# Fitting a minibinder to a strand edge and its charged loops

How can a small protein hold a surface that is both oily and charged? This site, on a carboxypeptidase regulatory-like domain-containing protein from Singulisphaera, sets hydrophobic strands among loops bearing acidic and basic residues. A partner that displaces water here must also accommodate the polar groups it covers.

Target sequence: MRRYPAFAGALLLPLFTCSCGNGAPRDAAVYPVSGQVVVDGKPAQGVVVRFHLLNQYRDPDVPPPSARTDSSGRFQLKTEAGEPGAPAGQYVATFLWPAAVGGRDRLANAFAEPEESGFVALVEDKAVELPPFVLRMNRKR

Starting binder, 75 residues: MKYEMEKLRLRRGGDGKYTLEIYENVSEYFSDEEVEEAIEKYRERVEDAPPGQWLMLPVRKDEDIIDFVLIRKVQ

Modelled complex:
Amino acid sequence: MRRYPAFAGALLLPLFTCSCGNGAPRDAAVYPVSGQVVVDGKPAQGVVVRFHLLNQYRDPDVPPPSARTDSSGRFQLKTEAGEPGAPAGQYVATFLWPAAVGGRDRLANAFAEPEESGFVALVEDKAVELPPFVLRMNRKR
Amino acid sequence: MKYEMEKLRLRRGGDGKYTLEIYENVSEYFSDEEVEEAIEKYRERVEDAPPGQWLMLPVRKDEDIIDFVLIRKVQ
């Protein structure tokens, strides 16, 4: 039987319990968000990154902040309106890596949907550089 | 390997929007077997994630509820 450490005191009280009661406010400030995408151990250029609010990712009126990774696999989010960053909140990150303009996803849609991606990021009321998102291309045994 | 874990529940309301619910005591809601199965199913992602990266692993899904384990490596 595994024993879990006392995780209530280490992380979730300050991060998840500090959210506003209603999700992002209408005039919410945005905070710079940067990170990196690594695929099969190498920085991946041209990955489309989208950050979907955990409690609103099926709401078409809440467009996700997004970015495209550069030659070093790094990205900086922008809102749909072009503001650099994202409002404070809890997000699921999704990833698409087109092979060419209009091409199919090199990741075989493994990280394309919020329900299946499984990567969560927290944006607080300050700039953040996230841990790298480490992905693997679709593999079968 | 040491993990920090939380239970996360997404509940779909009558308006189609999800409410986020967070629970501190994972063992009150999931058996050890359920957690171990979720980790094993997503083992490559868990092993590849750097310390500090939160992952959201589905454990149970009902009509209006999806239960996840949030997990990250400690060290």

Every structure and outcome here is computed, not measured. Each mutant is compared with the parent, the best design so far.

## Glu36 to Lys and Asp48 to Asn

In the model, does this pair tighten or loosen the complex? It loosens it, leaving no reliable pose. Both sit in the binder's helix, where Glu36 makes no lasting contact but Asp48 touches the target's Val134 and forms a salt bridge with Arg136. Neutral Asn cannot pair charges, a plausible cause, though Lys36 may contribute.

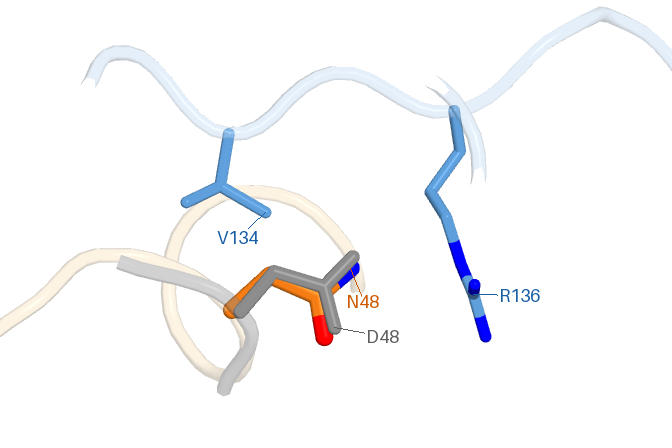
Binder Asp48 to Asn beside target Val134 and Arg136, with the old side chain gray, the new one orange and target residues blue. Dashes in these pictures mark polar contacts in a single prediction; some don't hold up in repeat predictions, and the text doesn't count them.

## Leu70 to Met

How is predicted binding affected? Hardly at all. On the binder's fourth strand, flexible Met settles against the target's Val120, which Leu only grazes. But the pose shifts and binder Tyr18 leaves target Asn55 and Arg58, perhaps cancelling the gain.

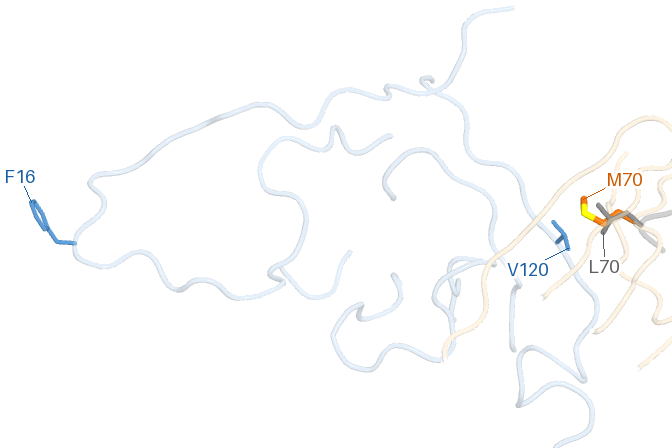
Leu70 to Met, with target Phe16 and Val120.

## Glu44 to Pro

Is this a better, worse or equivalent predicted binder? Equivalent. The helical Glu only brushes the target's Arg136, so there seems little contact to lose. Pro makes no steady contact and often strains helices, but in the shifted pose binder Leu8 reaches target Leu54, and binder Arg45 reaches target Phe119.

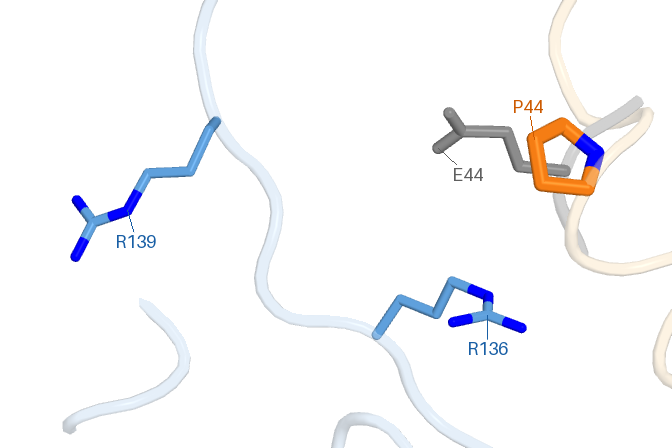
Glu44 to Pro, with target Arg136 and Arg139.

## Tyr3 to Phe

Is this mutant predicted to bind more tightly? Yes, and it becomes the parent. Removing the hydroxyl on the binder's first strand ends a contact with the target's Arg2. Elsewhere, binder Leu20 replaces Tyr18 against target Asn55, and binder Arg45 gains target Phe119 while losing a hydrogen bond to Glu116. These exchanges do not clearly explain the improvement.

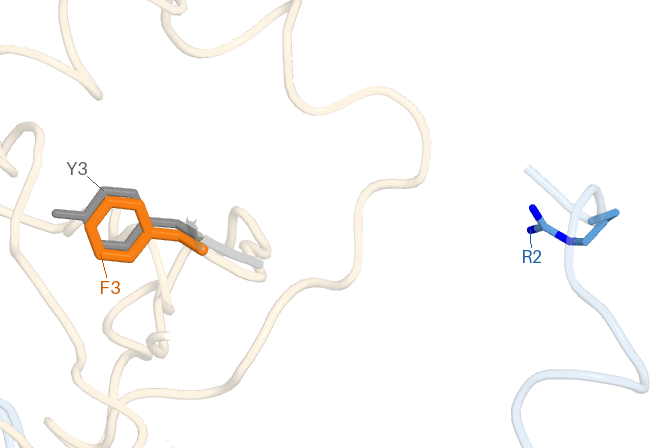
Tyr3 to Phe, with target Arg2.

## Asp48 to Gly

Does this leave predicted binding better or worse? Much worse, with no dependable pose. Gly gives up the salt bridge to the target's Arg136 and the contact with Val134, and may also weaken the helix. Together with the Asn mutant, this suggests that the carboxylate is an anchor.

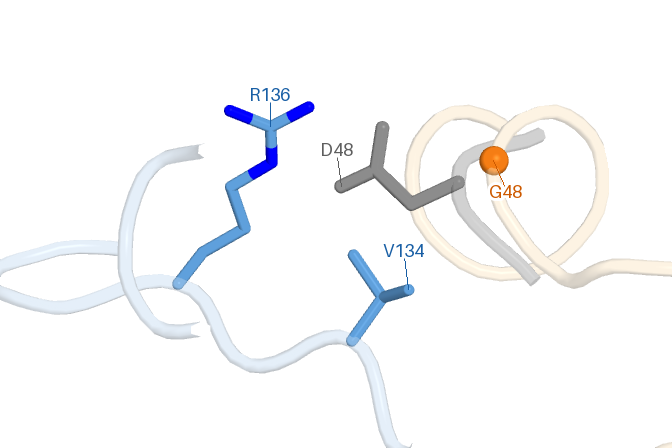
Asp48 to Gly, with target Val134 and Arg136.

## Arg45 to Met

Does the modelled complex tighten or loosen? It loosens. From the binder's helix, Arg lies against the target's Phe119 and hydrogen-bonds to the Ser117 backbone. Met touches Gly118 and Phe119 but cannot donate that bond, so a long, oily chain apparently replaces only part of what Arg offers.

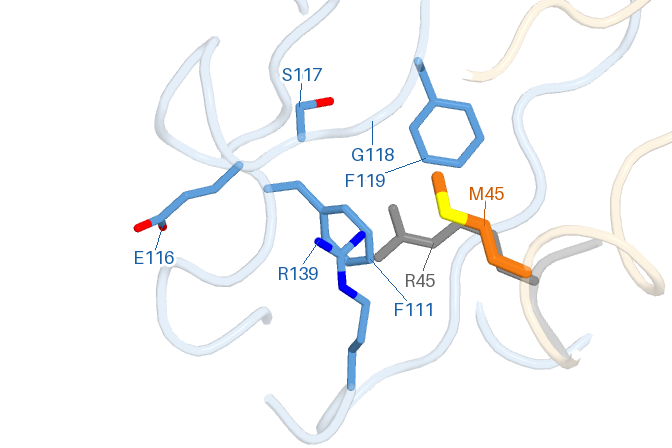
Arg45 to Met, with target Ser117, Gly118, Phe119 and their neighbors.

## Leu55 to Arg

What happens to predicted binding? It falls sharply. Either residue on the binder's third strand contacts the target's Phe119, but the pose moves: binder Arg45 trades target Ser117 and Phe119 for Glu116 and Gly118, and binder Asp48 leaves target Val134. A charged group probably suits this hydrophobic spot poorly.

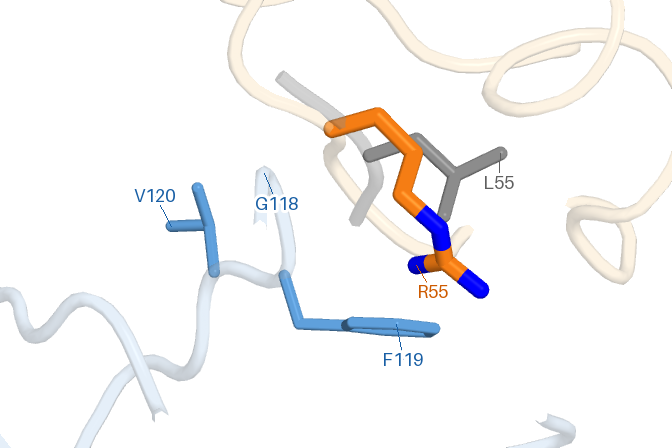
Leu55 to Arg, with target Gly118, Phe119 and Val120.

## Asp48 to Lys and Met56 to His

Does the model rate this pair better, worse or equivalent? Far worse, and it finds no convincing pose. Lys would face the target's Arg136 with a like charge. On the third strand, His puts a polar ring where Met touches target Val92, Gly118 and Val120. Either could be responsible.

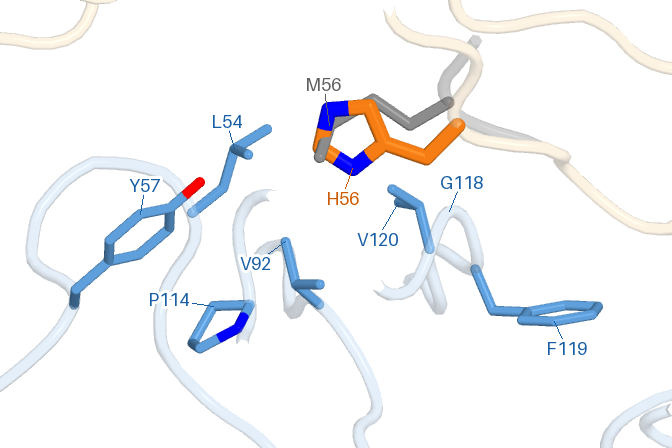
Met56 to His, laid onto the parent's pose, with target Val92, Gly118, Val120 and their neighbors.

## Leu20 to Asp

Is tighter binding predicted here? No, it is essentially unchanged. The binder's second strand loses its contact from this position to the target's Leu54 and Asn55, while a shifted pose brings binder Tyr18 and Phe68 against target Glu115. The large hydrophobic side chain looks dispensable.

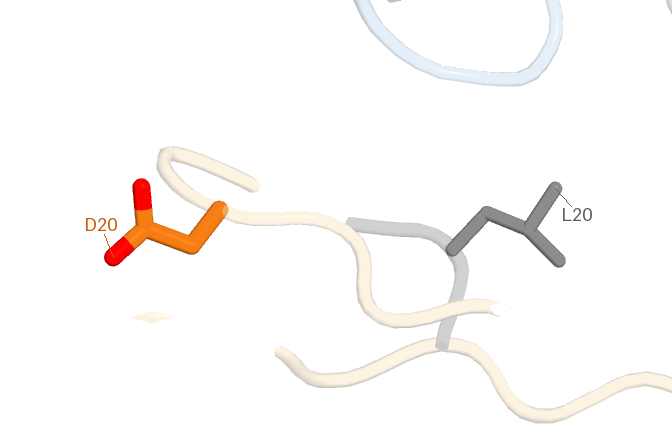
Leu20 to Asp, with the parent laid onto the new pose and no target residue close enough to draw.

## Gln53 to Lys and Phe68 to Lys

Is binding expected to be better or worse? Far worse, with no trustworthy pose. Gln53, in a binder loop, rests against the target's Phe119 and Phe133 and hydrogen-bonds to the Val120 backbone. Phe68, on the fourth strand, only skims target Glu115. Charge beside the target's rings may be costly, but losing Phe68 could also disturb the binder's fold.

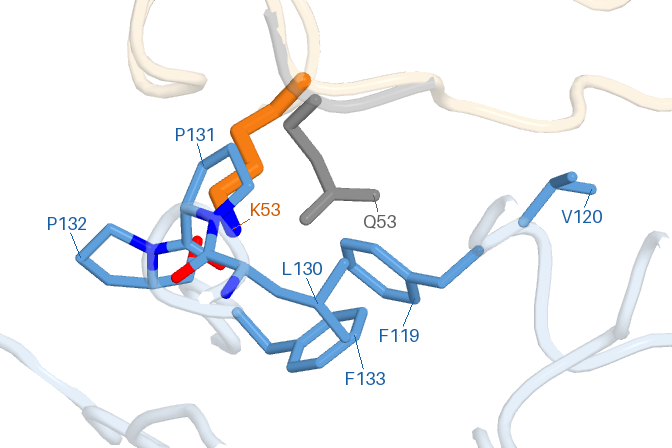
Gln53 to Lys, laid onto the parent's pose, with target Phe119, Val120, Phe133 and their neighbors.

## Arg45 to Ile

Does this tighten or loosen the computed complex? It loosens it greatly, and no clear pose emerges. Like Met, Ile has no side-chain donor for the target's Ser117 backbone. It is also shorter and branched, which may make Phe119 harder to reach.

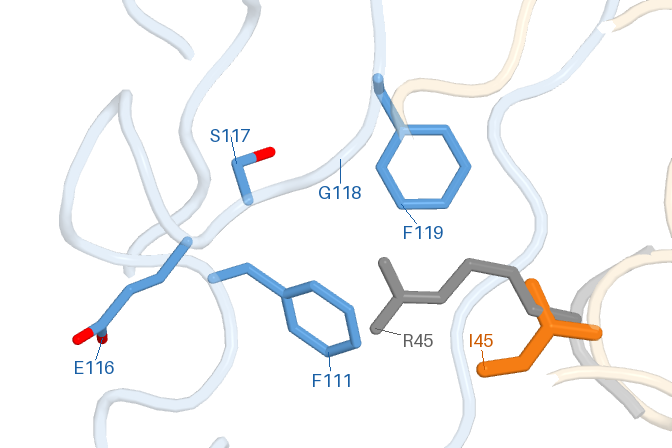
Arg45 to Ile, laid onto the parent's pose, with target Ser117, Phe119 and their neighbors.

## Leu20 to Ala and Met56 to Thr

How does predicted binding respond? It improves greatly, and both substitutions enter the parent. Ala20 still touches the target's Leu54 and Asn55. Thr56 keeps the backbone hydrogen bond to target Gly118 while shedding Met's packing against Val92, Gly118 and Val120.

Binder Tyr18 gains a hydrogen bond to target Glu115, and binder Arg45 moves from target Ser117 and Phe119 to Arg139, despite their like charges. Smaller side chains may let the surfaces seat better, and Thr favors strands, but neither substitution can take sole credit.

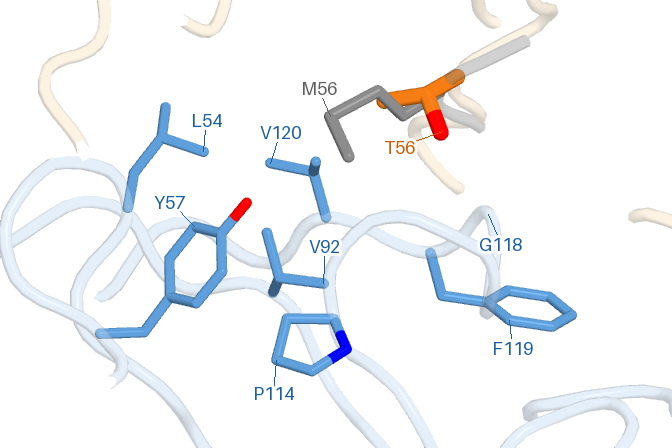
Met56 to Thr, with target Val92, Gly118, Val120 and their neighbors.

## Arg45 to Gln and Pro51 to Glu

Is this mutant computed to be better, worse or equivalent? Much worse, without a credible pose. Gln removes a like charge beside the target's Arg139, yet also shortens the side chain resting there. Pro51 scarcely touches target Pro131 but may stiffen its own loop. The two effects cannot be separated.

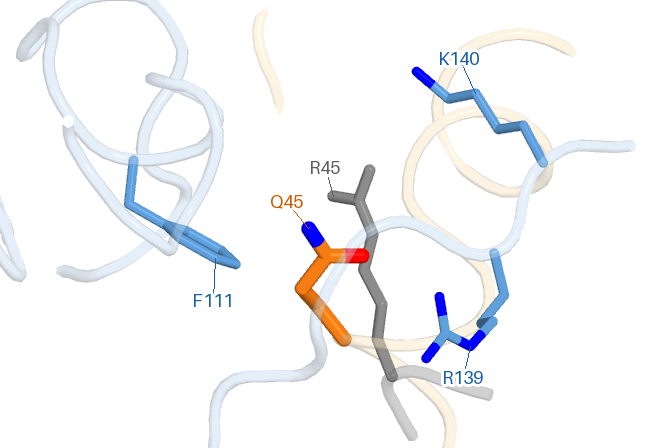
Arg45 to Gln, with target Phe111, Arg139 and Lys140.

## Arg12 to Lys and Thr56 to Met

Does the model predict a tighter binder? No, a far weaker one. Position 12, on the first strand, has no lasting contact either way. Met56 regains the target's Val92 and Val120, but the pose shifts, binder Leu70 leaves Val120, and Arg45 returns to its earlier partners. This points toward Thr56 being useful, although Lys12 clouds the comparison.

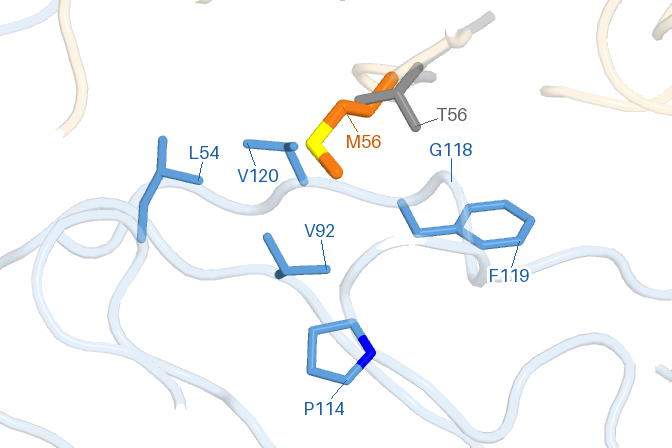
Thr56 to Met, with target Val92, Gly118, Val120 and their neighbors.

## Glu6 to Ala

Does predicted binding come out better or worse? Better, and this mutant becomes the parent. Neither side chain at this first-strand position holds a steady target contact, and binder Ala20 stops packing against target Asn55. The contacts leave the gain unexplained.

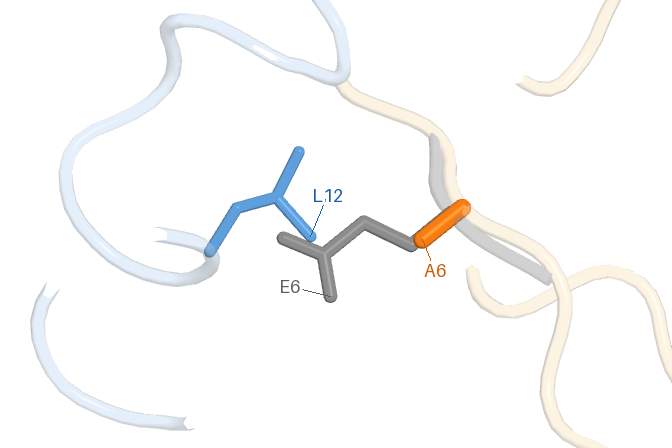
Glu6 to Ala, with target Leu12 and the parent laid onto the new pose.

## Phe3 to His and Asn25 to Phe

Do these tighten or loosen the modelled complex? They loosen it considerably. The pose shifts, though neither the strand position 3 nor the loop position 25 steadily touches the target, before or after. An effect on the binder's own shape is possible, but the contacts give no answer.

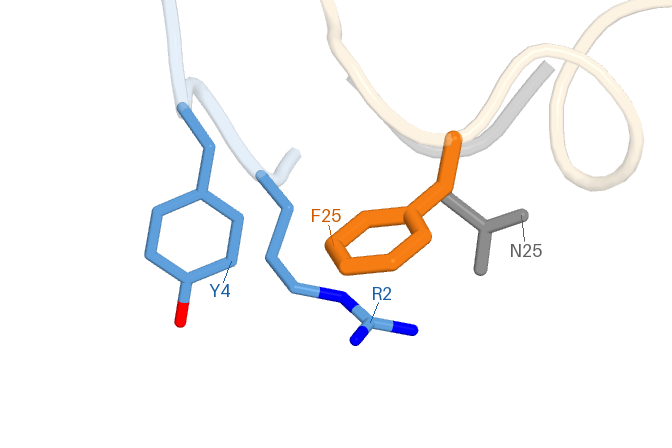
Asn25 to Phe, with target Arg2 and Tyr4 and the parent laid onto the new pose.

## Lys2 to Met and Arg72 to Met

How is computed binding affected? It drops steeply. Both positions, near the binder's ends, lack steady target contacts with either side chain. Yet binder Arg45 leaves target Arg139 for Ser117, and binder Leu70 loses target Val120. Removing two positive charges may act indirectly.

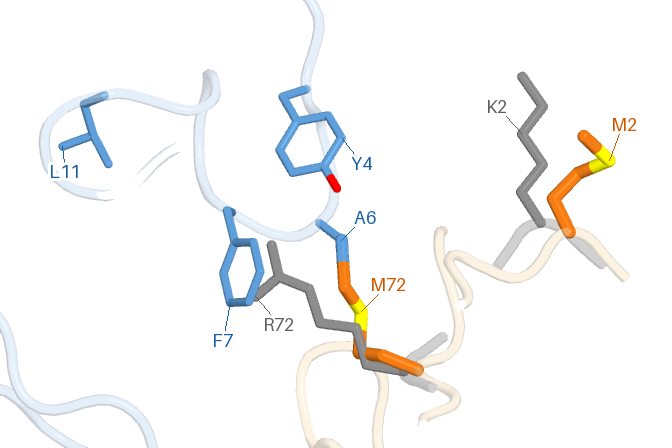
Lys2 to Met and Arg72 to Met, with target Tyr4, Ala6, Phe7 and Leu11.

## Leu10 to Gln

Is the predicted binder better, worse or equivalent? Far worse. Leu, on the first strand, lies against the target's Tyr57, whereas polar Gln meets Glu115 instead. The pose shifts, breaking binder Tyr18's hydrogen bond to Glu115 and Arg45's contact with target Arg139. Hydrophobic packing against Tyr57 probably helps position this side of the binder.

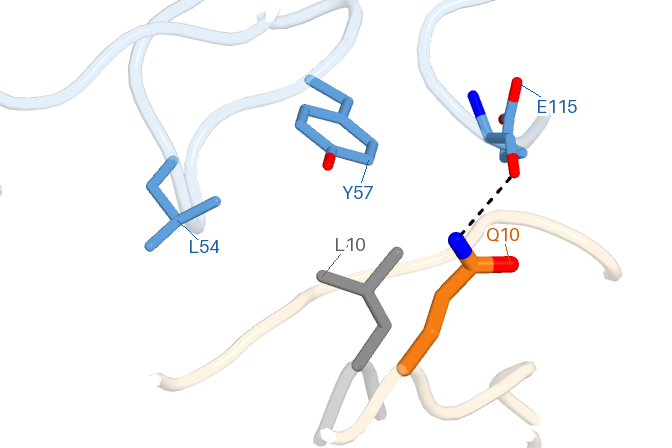
Leu10 to Gln, with target Leu54, Tyr57 and Glu115.

## Asp48 to Tyr

Is this mutant expected to bind more tightly? No, far more weakly, with no reliable pose. A bulky, neutral ring replaces the acid beside the target's Val134 and Arg136. As with Asn, Gly and Lys, losing the salt bridge is a likely cause.

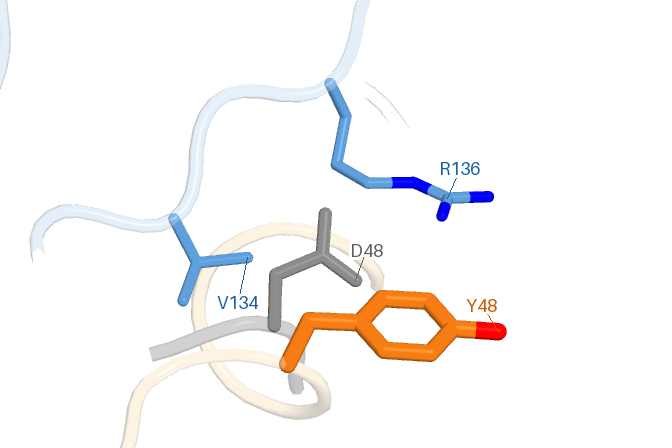
Asp48 to Tyr, with target Val134 and Arg136.

## What this target wants

The best design carries Tyr3 to Phe, Glu6 to Ala, Leu20 to Ala and Met56 to Thr. It is predicted to bind far better than the start, with a confidently modelled interface.

Final binder: MKFEMAKLRLRRGGDGKYTAEIYENVSEYFSDEEVEEAIEKYRERVEDAPPGQWLTLPVRKDEDIIDFVLIRKVQ

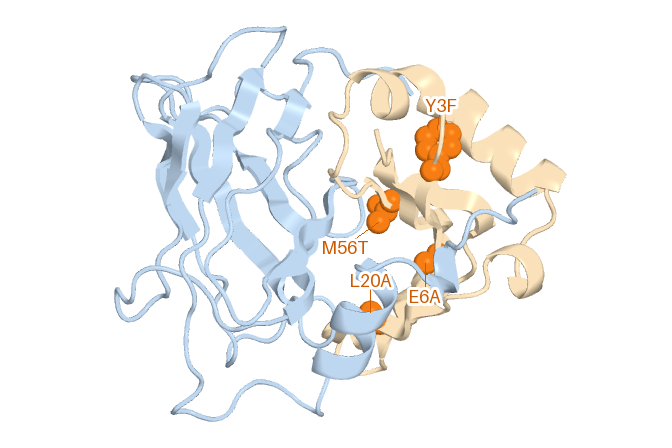
The final complex, with the target pale blue, the binder pale orange and side chains that differ from the start as orange spheres.

The predictions favor a binder that pairs with the target's strand edge, through backbone hydrogen bonds from Trp54 to Val120 and from Thr56 to Gly118. Around that seam, they favor hydrophobic Leu55 against target Phe119 and Leu10 against target Tyr57. Binder Asp48 supplies a short acid for target Arg136, and position 45 does best with long, basic Arg.

The final model also has neutral Gln53 bonding to the target's Val120 backbone, Tyr18 bonding to target Glu115, and salt bridges from binder Lys17 and Glu44 to target Asp59 and Arg136, respectively. None of these interactions is tested in isolation, apart from an earlier, tolerated loss of Glu44.

Small residues at binder positions 20 and 56 are favored as a pair, along with Phe3 and Ala6 for less evident reasons. The predictions argue against removing the acid at 48, replacing Arg45, putting charge at 55 or polarity at 10, and assuming that a residue without target contacts is free to change.